# Antibody edits against a coral PARP catalytic domain-containing protein

The target is a PARP catalytic domain-containing protein from Scleractinia: MKGGHQYHRPYGWNRIALKVVRKFGYNEWLGPNGIRTEGAPNEWAVSYHGTAIENADKIIKEGYKPGPRAAYGKGIYSSPNIEMVENHYAQQFDHKGKRYLIAFQNRVNPDRIKIISAEKTGVGADYWLTQKGEIRPYGVLIKEVK

The starting Fv, numbered sequentially along each chain (H: heavy, L: light, with target residues unprefixed): VH: QVQLQESGPGLVKPSETLSLTCTVSGGSISNSNYFWGWIRQPPGKGLEWIGSINYKGATSYNPSLKSRVTISVDTSKNQFSLKMNSMTAADTAVYYCARLRLEAEDPDYFLLIQYFDYWGQGTLVTVSS VL: QSALTQPPSVSGAPGQRVAISCTGSSANIGDGNFVHWYQQLPRTAPKLLIYGNDKRPSGVPDRFSGSQSGTSASLVITGLQPEDEADYFCQSDDYTEGRKVFGTGTKVTVL

A model of the two together, with the target as the first chain:
């Protein structure tokens, strides 16, 4: 559990943690004093977001932007379900003759999540809808496709 | 080519339970890109979605039917099934199974296009005493 | 919950253009929604014709086209052929109810 929500560990992915200290103000969403600790009060929840490799640097530097489609409301969509993100949103790219997937691991303010349940989404996973500043990329996930 | 085939009784008595099975051939039901749906069509009328299921058992149901519908999946037989309780004459219809494909339009939008790309031939179910 | 509204019938001579409207609401055709179209030949199952508003699956002739604007969608058949005589249904998701909804259906008659 992270931030009061089930944490879906990204098994099979290599994680490259982003340097997020001081980028988004005080880092209480990582735990007290910006130090990551499990079960810390005010700890933010974890979600995932797919992207194309060419967009990754912009997301790291500027954060997420709301998309033009707003079926369940305007904001930034993500999912706590890494498998759903892997299957549908993680874009493939080639590097030195090998094929990889890329995704983002995020920390999300649990007090500001609009949850669209899996039954309502119809895709077998919850969507999390948040506003700018309530979701922050924390790590980059890389997985070799075989 | 993926093919879907409905099977089950063509006649059901009022108040009884309908039980239908859809057999998938030419492809595996165990695929994260797909849900598997049931749709019905009363004679001479339009289409009504009943519900959908994926290979892991995640379901979505038409809210107007949810209280009396159960959809299940059996991956070992490459099949999924429909049970509908308390049948009435108003439930007389052709029942179709269909494959619901999930497709991302753009990874940044985080919404999936969901559409029925393959349908079974349909089976008429008549509710009569 | 509302069904998507289609005209009950349209007709045209071979070679002509026909259009079928599909009218909904902001909950089902508006923001973030996709409209799909199915063709149902007499006594057969529906067949996917257009998905994602305007995309044609392989094997569907380019005389079929779809579009979406506001809370409405349209299917256009150009160069109408006798084999196009069928029922046509639009379909979308209703995000308020979390259900899939079909249009009322349109019978195309080739004169």
């Amino acid at each position: 559990m992270k931030g009061g929500h089930q944490y879906h560990r990204p098994y099979g992915w290599n994680r490259i943690a982003l340097k997020v200290v001081r980028k988004f103000g005080y880092n209480e969403w990582l735990g007290p004093n910006g130090i990551r600790t499990e079960g810390a009060p005010n700890e933010w929840a974890v979600s995932y977001h797919g992207t194309a490799i060419e967009n990754a640097d912009k997301i790291i530097k500027e954060g997420y932007k709301p998309g033009p489609r707003a079926a369940y409301g305007k904001g930034i969509y993500s999912s706590p379900n890494i498998e759903m993100v892997e299957n549908h949103y993680a874009q493939q790219f080639d590097h030195k003759g090998k094929r990889y997937l890329i995704a983002f691991q995020n920390r999300v303010n649990p007090d500001r999540i609009k949850i669209i349940s899996a039954e309502k989404t119809g895709v077998g996973a919850d969507y999390w809808l948040t506003q700018k500043g309530e979701i922050r990329p924390y790590g980059v996930l890389i997985k070799e496709v075989k | 080519q993926v093919q879907l085939q409905e099977s089950g009784p063509g006649l059901v008595k009022p108040s009884e339970t309908l039980s239908l099975t859809c057999t998938v051939s030419g492809g595996s039901i165990s695929n994260s890109n797909y849900f598997w749906g049931w749709i019905r069509q009363p004679p001479g009328k339009g289409l009504e979605w009943i519900g959908s299921i994926n290979y892991k058992g995640a379901t979505s149901y038409n809210p107007s039917l949810k209280s009396r519908v159960t959809i299940s999946v059996d991956t070992s037989k490459n099949q999924f099934s429909l049970k509908m309780n308390s049948m009435t004459a108003a439930d007389t219809a052709v029942y179709y199974c269909a494959r619901l494909r999930l497709e991302a339009e753009d990874p940044d939008y985080f919404l999936l296009i969901q559409y029925f790309d393959y349908w079974g031939q349909g089976t008429l179910v008549t509710v009569s005493s | 919950q509302s069904a998507l509204t289609q005209p009950p019938s349209v007709s045209g001579a071979p070679g002509q253009r026909v259009a079928i409207s599909c009218t909904g609401s902001s909950a089902n055709i508006g923001d973030g929604n996709f409209v799909h179209w199915y063709q149902q030949l007499p006594r057969t199952a529906p067949k996917l014709l257009i998905y994602g508003n305007d995309k044609r699956p392989s094997g569907v002739p380019d005389r079929f086209s779809g579009s979406q604007s506001g809370t409405s969608a349209s299917l256009v058949i150009t160069g109408l052929q006798p084999e196009d005589e069928a029922d046509y249904f639009c379909q979308s998701d209703d995000y308020t109810e979390g259900r899939k909804v079909f249009g009322t259906g349109t019978k195309v008659t080739v004169l």

All structures here are computer models, and every effect on binding is predicted from them rather than measured.

## CDR-H1 and the helix around Glu86

The first variant combines H:p.Ser32Arg and H:p.Asn33Ser. H:Ser32 rests against Asn87 and makes a backbone hydrogen bond to His88, while H:Asn33 only grazes them. The variant is predicted to outperform the starting design and becomes the parent sequence. H:Arg32 forms salt bridges with Glu83 and Glu86 and hydrogen-bonds to Asn87. Charge pairing plausibly outweighs repulsion from nearby Lys143, though neither edit is tested alone.

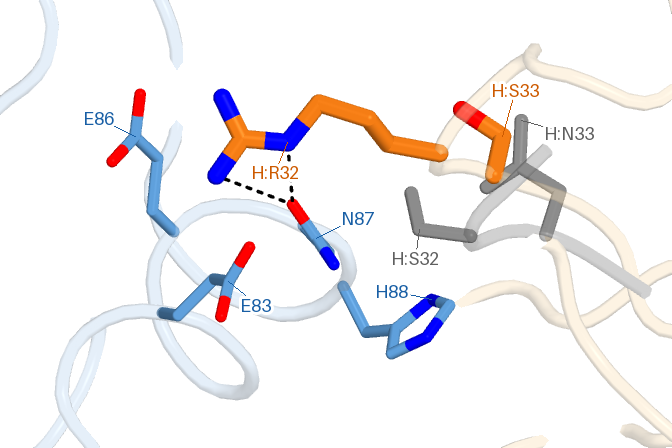
H:p.Ser32Arg and H:p.Asn33Ser, with old side chains gray, new ones orange, and target residues Glu83, Glu86, Asn87 and His88 blue. Each close-up shows one of several predicted models, with close polar atoms joined by dashes; the text follows the consensus of the predictions, so the two can differ.

Next, H:p.Arg32Ser replaces that bridging arginine, and L:p.Phe34Tyr alters a ring lying against Arg69. On this prediction, binding would be weaker. L:Tyr34 adds a hydrogen bond to Arg69 and H:Ser32 still holds Asn87, but this apparently cannot make up for the lost salt bridges.

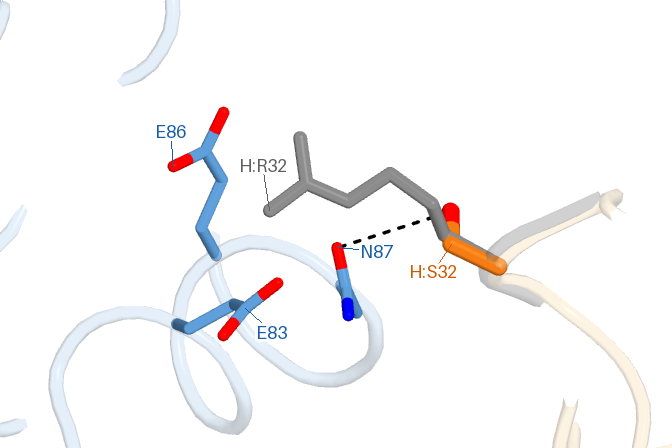
H:p.Arg32Ser beside Glu83, Glu86 and Asn87.

## CDR-H3 and its flanking loops

H:p.Asp108Lys comes with H:p.Gln114Arg. H:Asp108 hydrogen-bonds to Thr51 and Asn55, while H:Gln114 skims the loop from Thr121 to Val123. The pair seems to help modelled binding and is carried forward. H:Lys108 stays against Asn55 and gains a backbone hydrogen bond to His49, and H:Arg114 bonds to Tyr127 and the Thr121 backbone. Either new anchor could explain the gain.

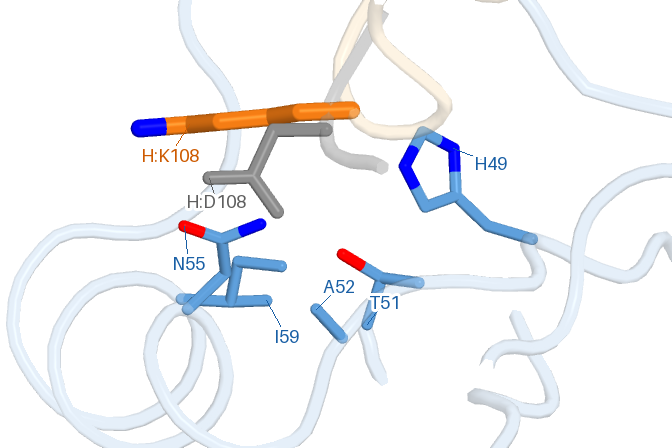
H:p.Asp108Lys among His49, Thr51, Asn55 and Ile59.

Another variant carries H:p.Phe110His, L:p.Tyr95Leu and L:p.Thr96Asp. H:Phe110 nestles among His49, Tyr77, Ser78, Ser79, Tyr89 and Tyr127; L:Tyr95 covers Ala71 and Tyr72; L:Thr96 brushes Lys120. Predicted affinity seems about the same, so the parent sequence stays. H:His110 loses His49 and Ser79, and L:Asp31 loses its backbone bond to Ala71. Most packing survives, however, which may explain the tolerance.

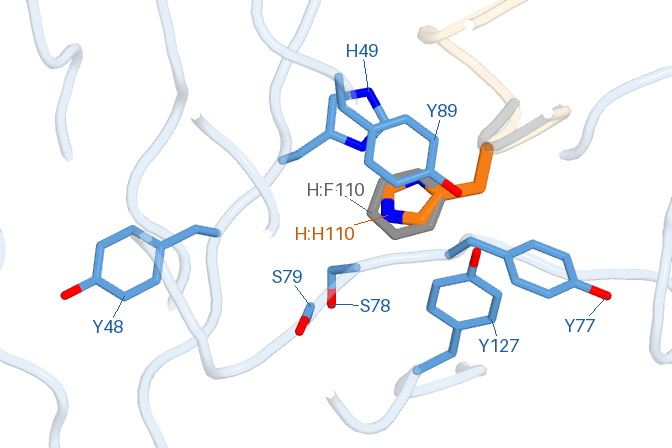
H:p.Phe110His surrounded by His49, Tyr77, Tyr89 and Tyr127.

Now take H:p.Glu105Pro, H:p.Tyr109Ile and L:p.Gly98Ser. H:Tyr109 lies along Pro66, Gly67 and Pro68, H:Glu105 has no stable partner here, and L:Gly98 hardly reaches Glu119 and Lys120. Versus the parent sequence, computed binding is weaker. H:Ile109 retains only Pro68, and the bond from H:Lys108 to His49 disappears. A branched side chain probably covers this stretch less well than a ring, and proline may also reshape CDR-H3.

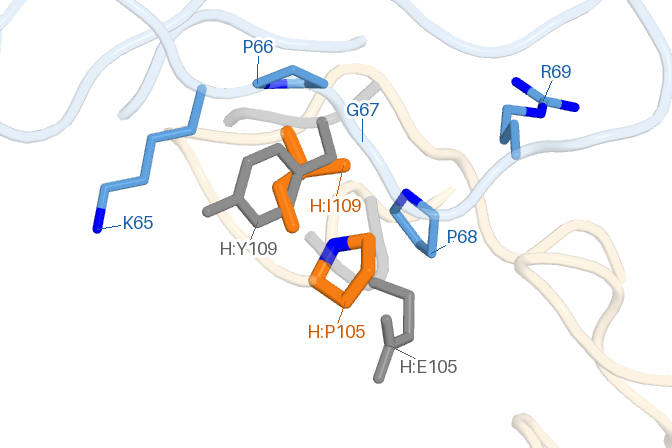
H:p.Tyr109Ile and H:p.Glu105Pro with the loop from Lys65 to Arg69.

H:p.Arg32Asp, H:p.Phe35Ser and H:p.Tyr109Pro change the residues facing the helix glutamates, Val123 and the Pro66 loop, respectively. This form is predicted to perform far worse than the parent sequence. It cannot be placed reliably on the target, so its contacts are unknown. Charge repulsion, lost aromatic surface and a constrained backbone are all possible causes.

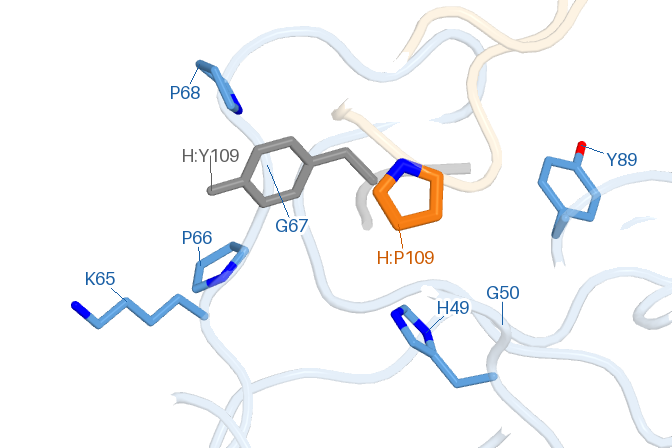
H:p.Tyr109Pro shown with His49, Pro66, Gly67, Pro68 and Tyr89.

H:p.Phe35Tyr and L:p.Tyr95Trp enlarge the ring on Val123 and the ring on Ala71 and Tyr72. In the model, they would weaken binding. Yet H:Tyr35 gains hydrogen bonds to the Val123 and Gly124 backbone, and L:Trp95 to the Ala71 backbone. Although H:Tyr55 loses its bond to Asn87, the contacts do not readily explain the result.

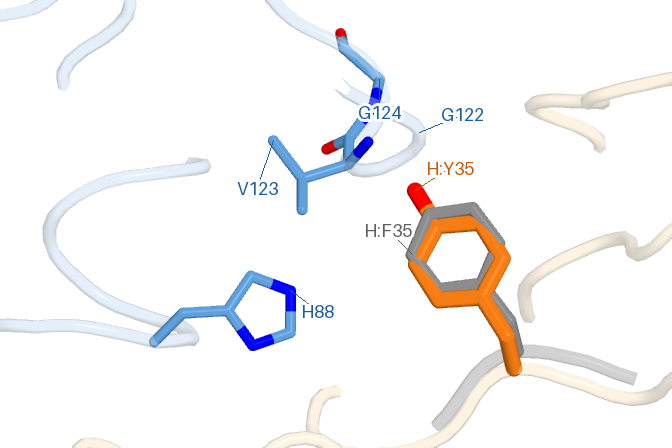
H:p.Phe35Tyr near His88, Gly122, Val123 and Gly124.

H:p.Arg32Ser returns at the acidic helix, now with H:p.Pro107Ile, where the proline touches Thr51, Tyr89 and Gln91. The combination seems to hurt predicted binding. The salt bridges vanish again, H:Ile107 misses Gln91, and H:Tyr55 releases Asn87. Both serine reversions point toward the value of the arginine, though neither isolates it.

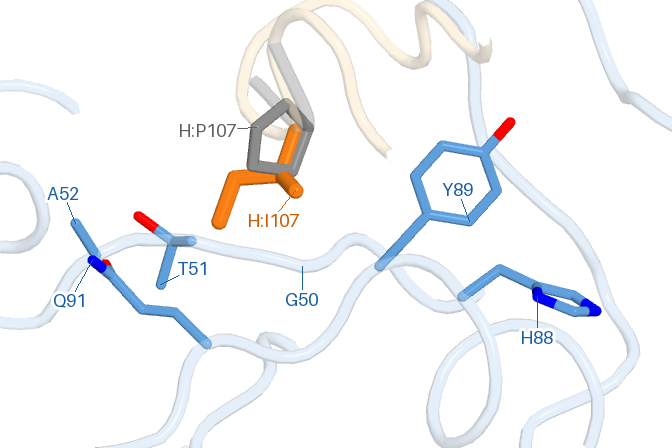
H:p.Pro107Ile beside Thr51, Tyr89 and Gln91.

The next edits are H:p.Leu102Phe, H:p.Lys108Leu and L:p.Tyr95Ser. H:Leu102 contacts His88 and Val123, H:Lys108 meets Asn55 and His49, and L:Tyr95 sits on Ala71 and Tyr72. Computed affinity appears higher, making this the new parent sequence. H:Phe102 keeps the same partners, H:Leu108 adds hydrophobic contact with Ile59, and L:Ser95 hydrogen-bonds to the Ala71 backbone.

Hydrogen bonds involving backbone also link H:Ser60 to Glu119, L:Asp31 to Ala70 and L:Thr96 to Lys120, while some contacts fade, including L:Phe34 on Arg69. Better nonpolar packing and a closer-fitting light chain may share the credit.

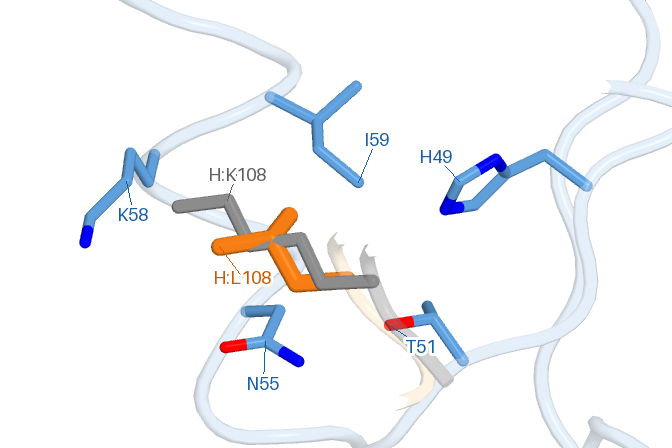
H:p.Lys108Leu with His49, Asn55, Lys58 and Ile59.

## The Arg69 loop, Glu83 and the aromatic pocket

H:p.Phe102Ile changes the ring against His88 and Val123, and H:p.Leu111Phe changes a leucine resting on Arg69. Relative to the parent sequence, the prediction is weaker binding. H:Ile102 no longer reaches Val123, H:Phe111 finds no new partner, and the bonds to Glu119 and Ala70 go. Spanning His88 and Val123 may therefore matter.

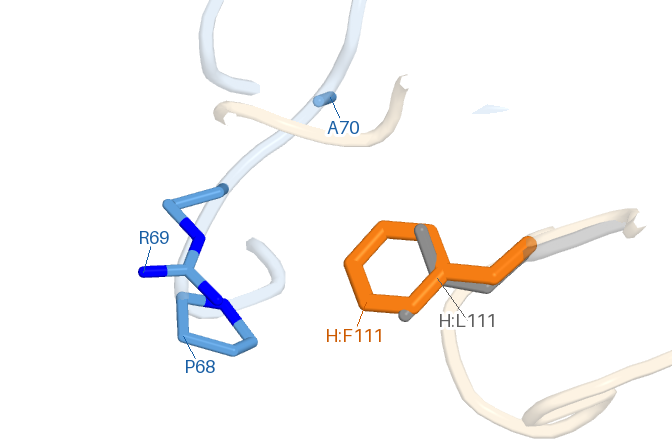
H:p.Leu111Phe next to Pro68, Arg69 and Ala70.

H:p.Tyr55Phe is paired with L:p.Phe34Leu. H:Tyr55 hydrogen-bonds to Glu83, whereas L:Phe34 now only skims Arg69. Against the target, this form is expected to do worse than the parent sequence. Neither replacement keeps a stable contact, and L:Thr96 loses its bond to Lys120. The missing hydroxyl is a likely contributor, since phenylalanine has no equivalent donor for the carboxylate.

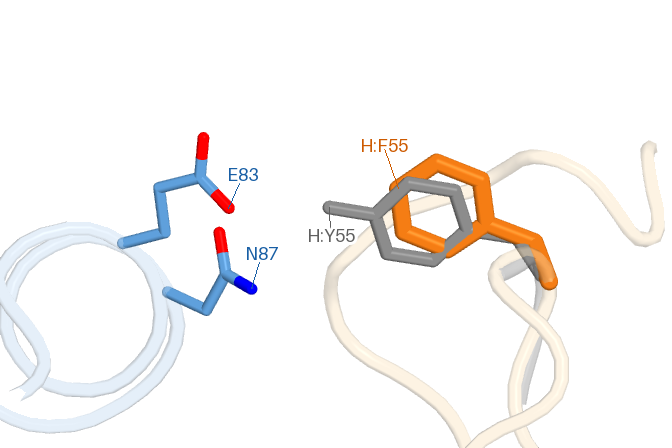
H:p.Tyr55Phe near Glu83 and Asn87.

H:p.Phe110Leu edits the ring in the tyrosine-lined pocket, and L:p.Asp31Ser edits a residue whose backbone pairs with Ala70 and Ala71. By this prediction, binding would weaken. H:Leu110 misses His49 and Tyr127, L:Ser31 merely rests on Ala71, and H:Glu105 loses its salt bridge to Arg69. An underfilled pocket, a looser hold on the loop, or both could be responsible.

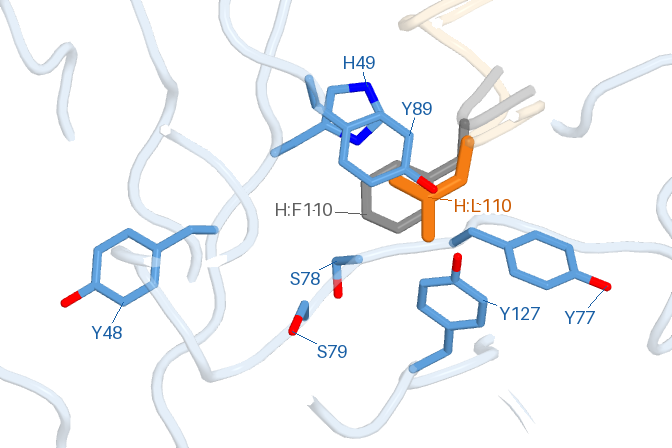
H:p.Phe110Leu among His49, Tyr77, Tyr89 and Tyr127.

Consider H:p.Glu105Asn with H:p.Pro107Lys. H:Glu105 pairs with Arg69, while H:Pro107 touches Thr51 and Gln91 and bonds through its backbone to His49. These edits seem to harm computed binding. H:Asn105 trades the salt bridge for a backbone bond to Gln91, and H:Lys107 scarcely reaches Thr51. H:Arg114 also ends up near Arg69, so repulsion may compound the lost packing.

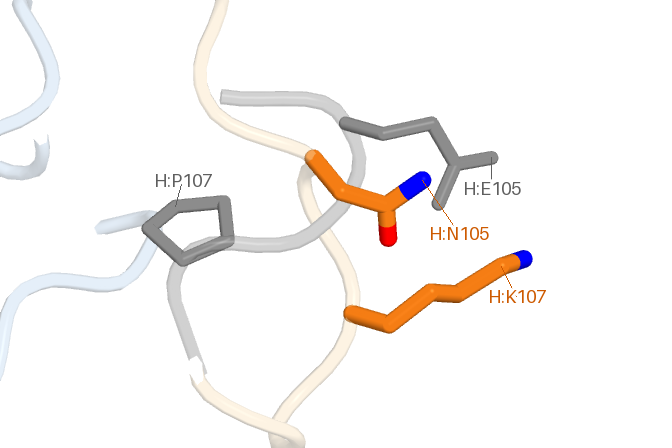
H:p.Pro107Lys and H:p.Glu105Asn, with the old binder superimposed on the new pose and no target residue near enough to draw.

## Around the Pro68 and Val123 loops

H:p.Tyr109Phe alters the ring along Pro66 to Pro68, and H:p.Arg114Tyr replaces the partner of Thr121 and Tyr127. Modelled affinity appears lower than for the parent sequence. H:Phe109 preserves the packing, but H:Tyr114 exchanges its hydrogen bonds for contact with Val123, making it the likelier cause.

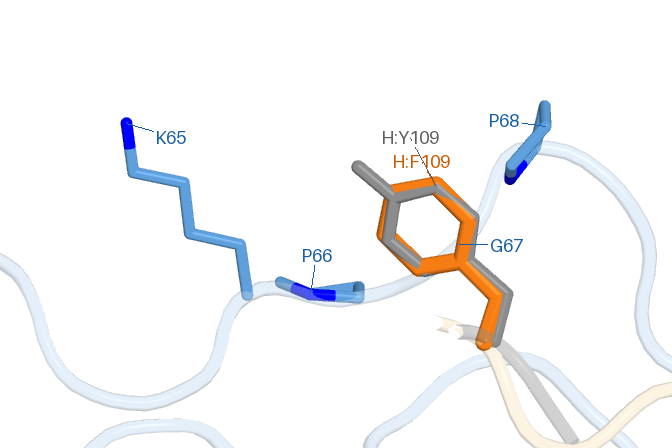
H:p.Tyr109Phe along Lys65, Pro66, Gly67 and Pro68.

H:p.Tyr109Met and H:p.Arg114Leu revisit those sites, joined by H:p.Leu108Ile at the contact with Asn55 and Ile59. Compared with the parent sequence, predicted binding is far weaker. H:Ile108 loses Ile59, H:Met109 loses Pro66, and H:Leu114 cannot supply the arginine's hydrogen bonds. These losses probably add up, despite extra packing by H:Phe110.

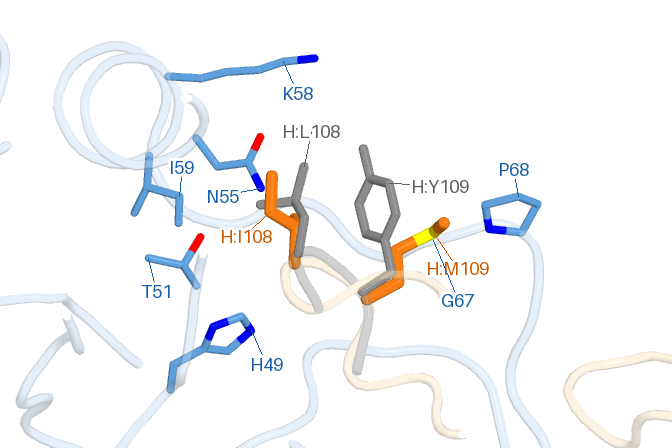
H:p.Leu108Ile and H:p.Tyr109Met with His49, Asn55, Ile59, Gly67 and Pro68.

H:p.Phe102Leu restores leucine against His88 and Val123, while L:p.Gly32Ile adds a side chain where glycine grazes Arg69 to Ala71. This form performs worse than the parent sequence in the prediction. H:Leu102 keeps its partners and L:Ile32 settles against the loop, but L:Asp31 loses its backbone pairing and H:Leu112 leaves His88. The added bulk may push the backbones apart, though the smaller H:Leu102 could also contribute.

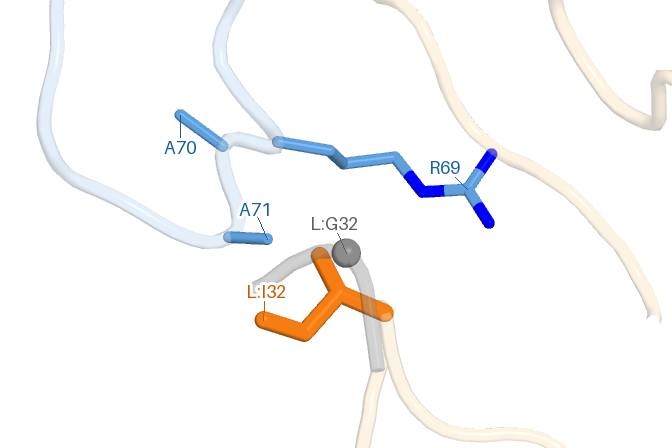
L:p.Gly32Ile beside Arg69, Ala70 and Ala71.

## The whole interface

The best design carries H:p.Ser32Arg, H:p.Asn33Ser, H:p.Leu102Phe, H:p.Asp108Leu, H:p.Gln114Arg and L:p.Tyr95Ser. It has a confidently modelled interface and is predicted to bind far better than the start.

Its sequence: VH: QVQLQESGPGLVKPSETLSLTCTVSGGSISNRSYFWGWIRQPPGKGLEWIGSINYKGATSYNPSLKSRVTISVDTSKNQFSLKMNSMTAADTAVYYCARLRFEAEDPLYFLLIRYFDYWGQGTLVTVSS VL: QSALTQPPSVSGAPGQRVAISCTGSSANIGDGNFVHWYQQLPRTAPKLLIYGNDKRPSGVPDRFSGSQSGTSASLVITGLQPEDEADYFCQSDDSTEGRKVFGTGTKVTVL

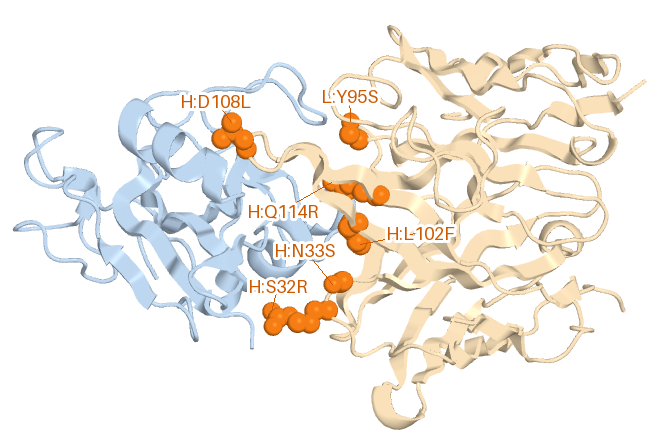
The final complex, with the target pale blue, the binder pale orange and side chains that differ from the start as orange spheres.

Since every variant combines edits, preferences at single positions are inferences. At the acidic helix, the predictions favor positive charges and hydrogen-bond donors: H:Arg32, H:Tyr55 and the unedited H:Lys56. In CDR-H3 they favor H:Phe102 across His88 and Val123, H:Pro107 on Thr51, H:Leu108 reaching Ile59, a ring at H:109 along the prolines, and another at H:110 in the pocket, where histidine seems tolerated. H:Glu105 and H:Arg114 supply polar anchors, while small residues at L:32 and L:95 appear to suit backbone pairing with Ala70 and Ala71.

The predictions disfavor variants that remove the arginines at H:32 or H:114, put nonaromatic residues at H:102, H:109 or H:110, or crowd the Ala71 loop, even when they gain contacts along the way.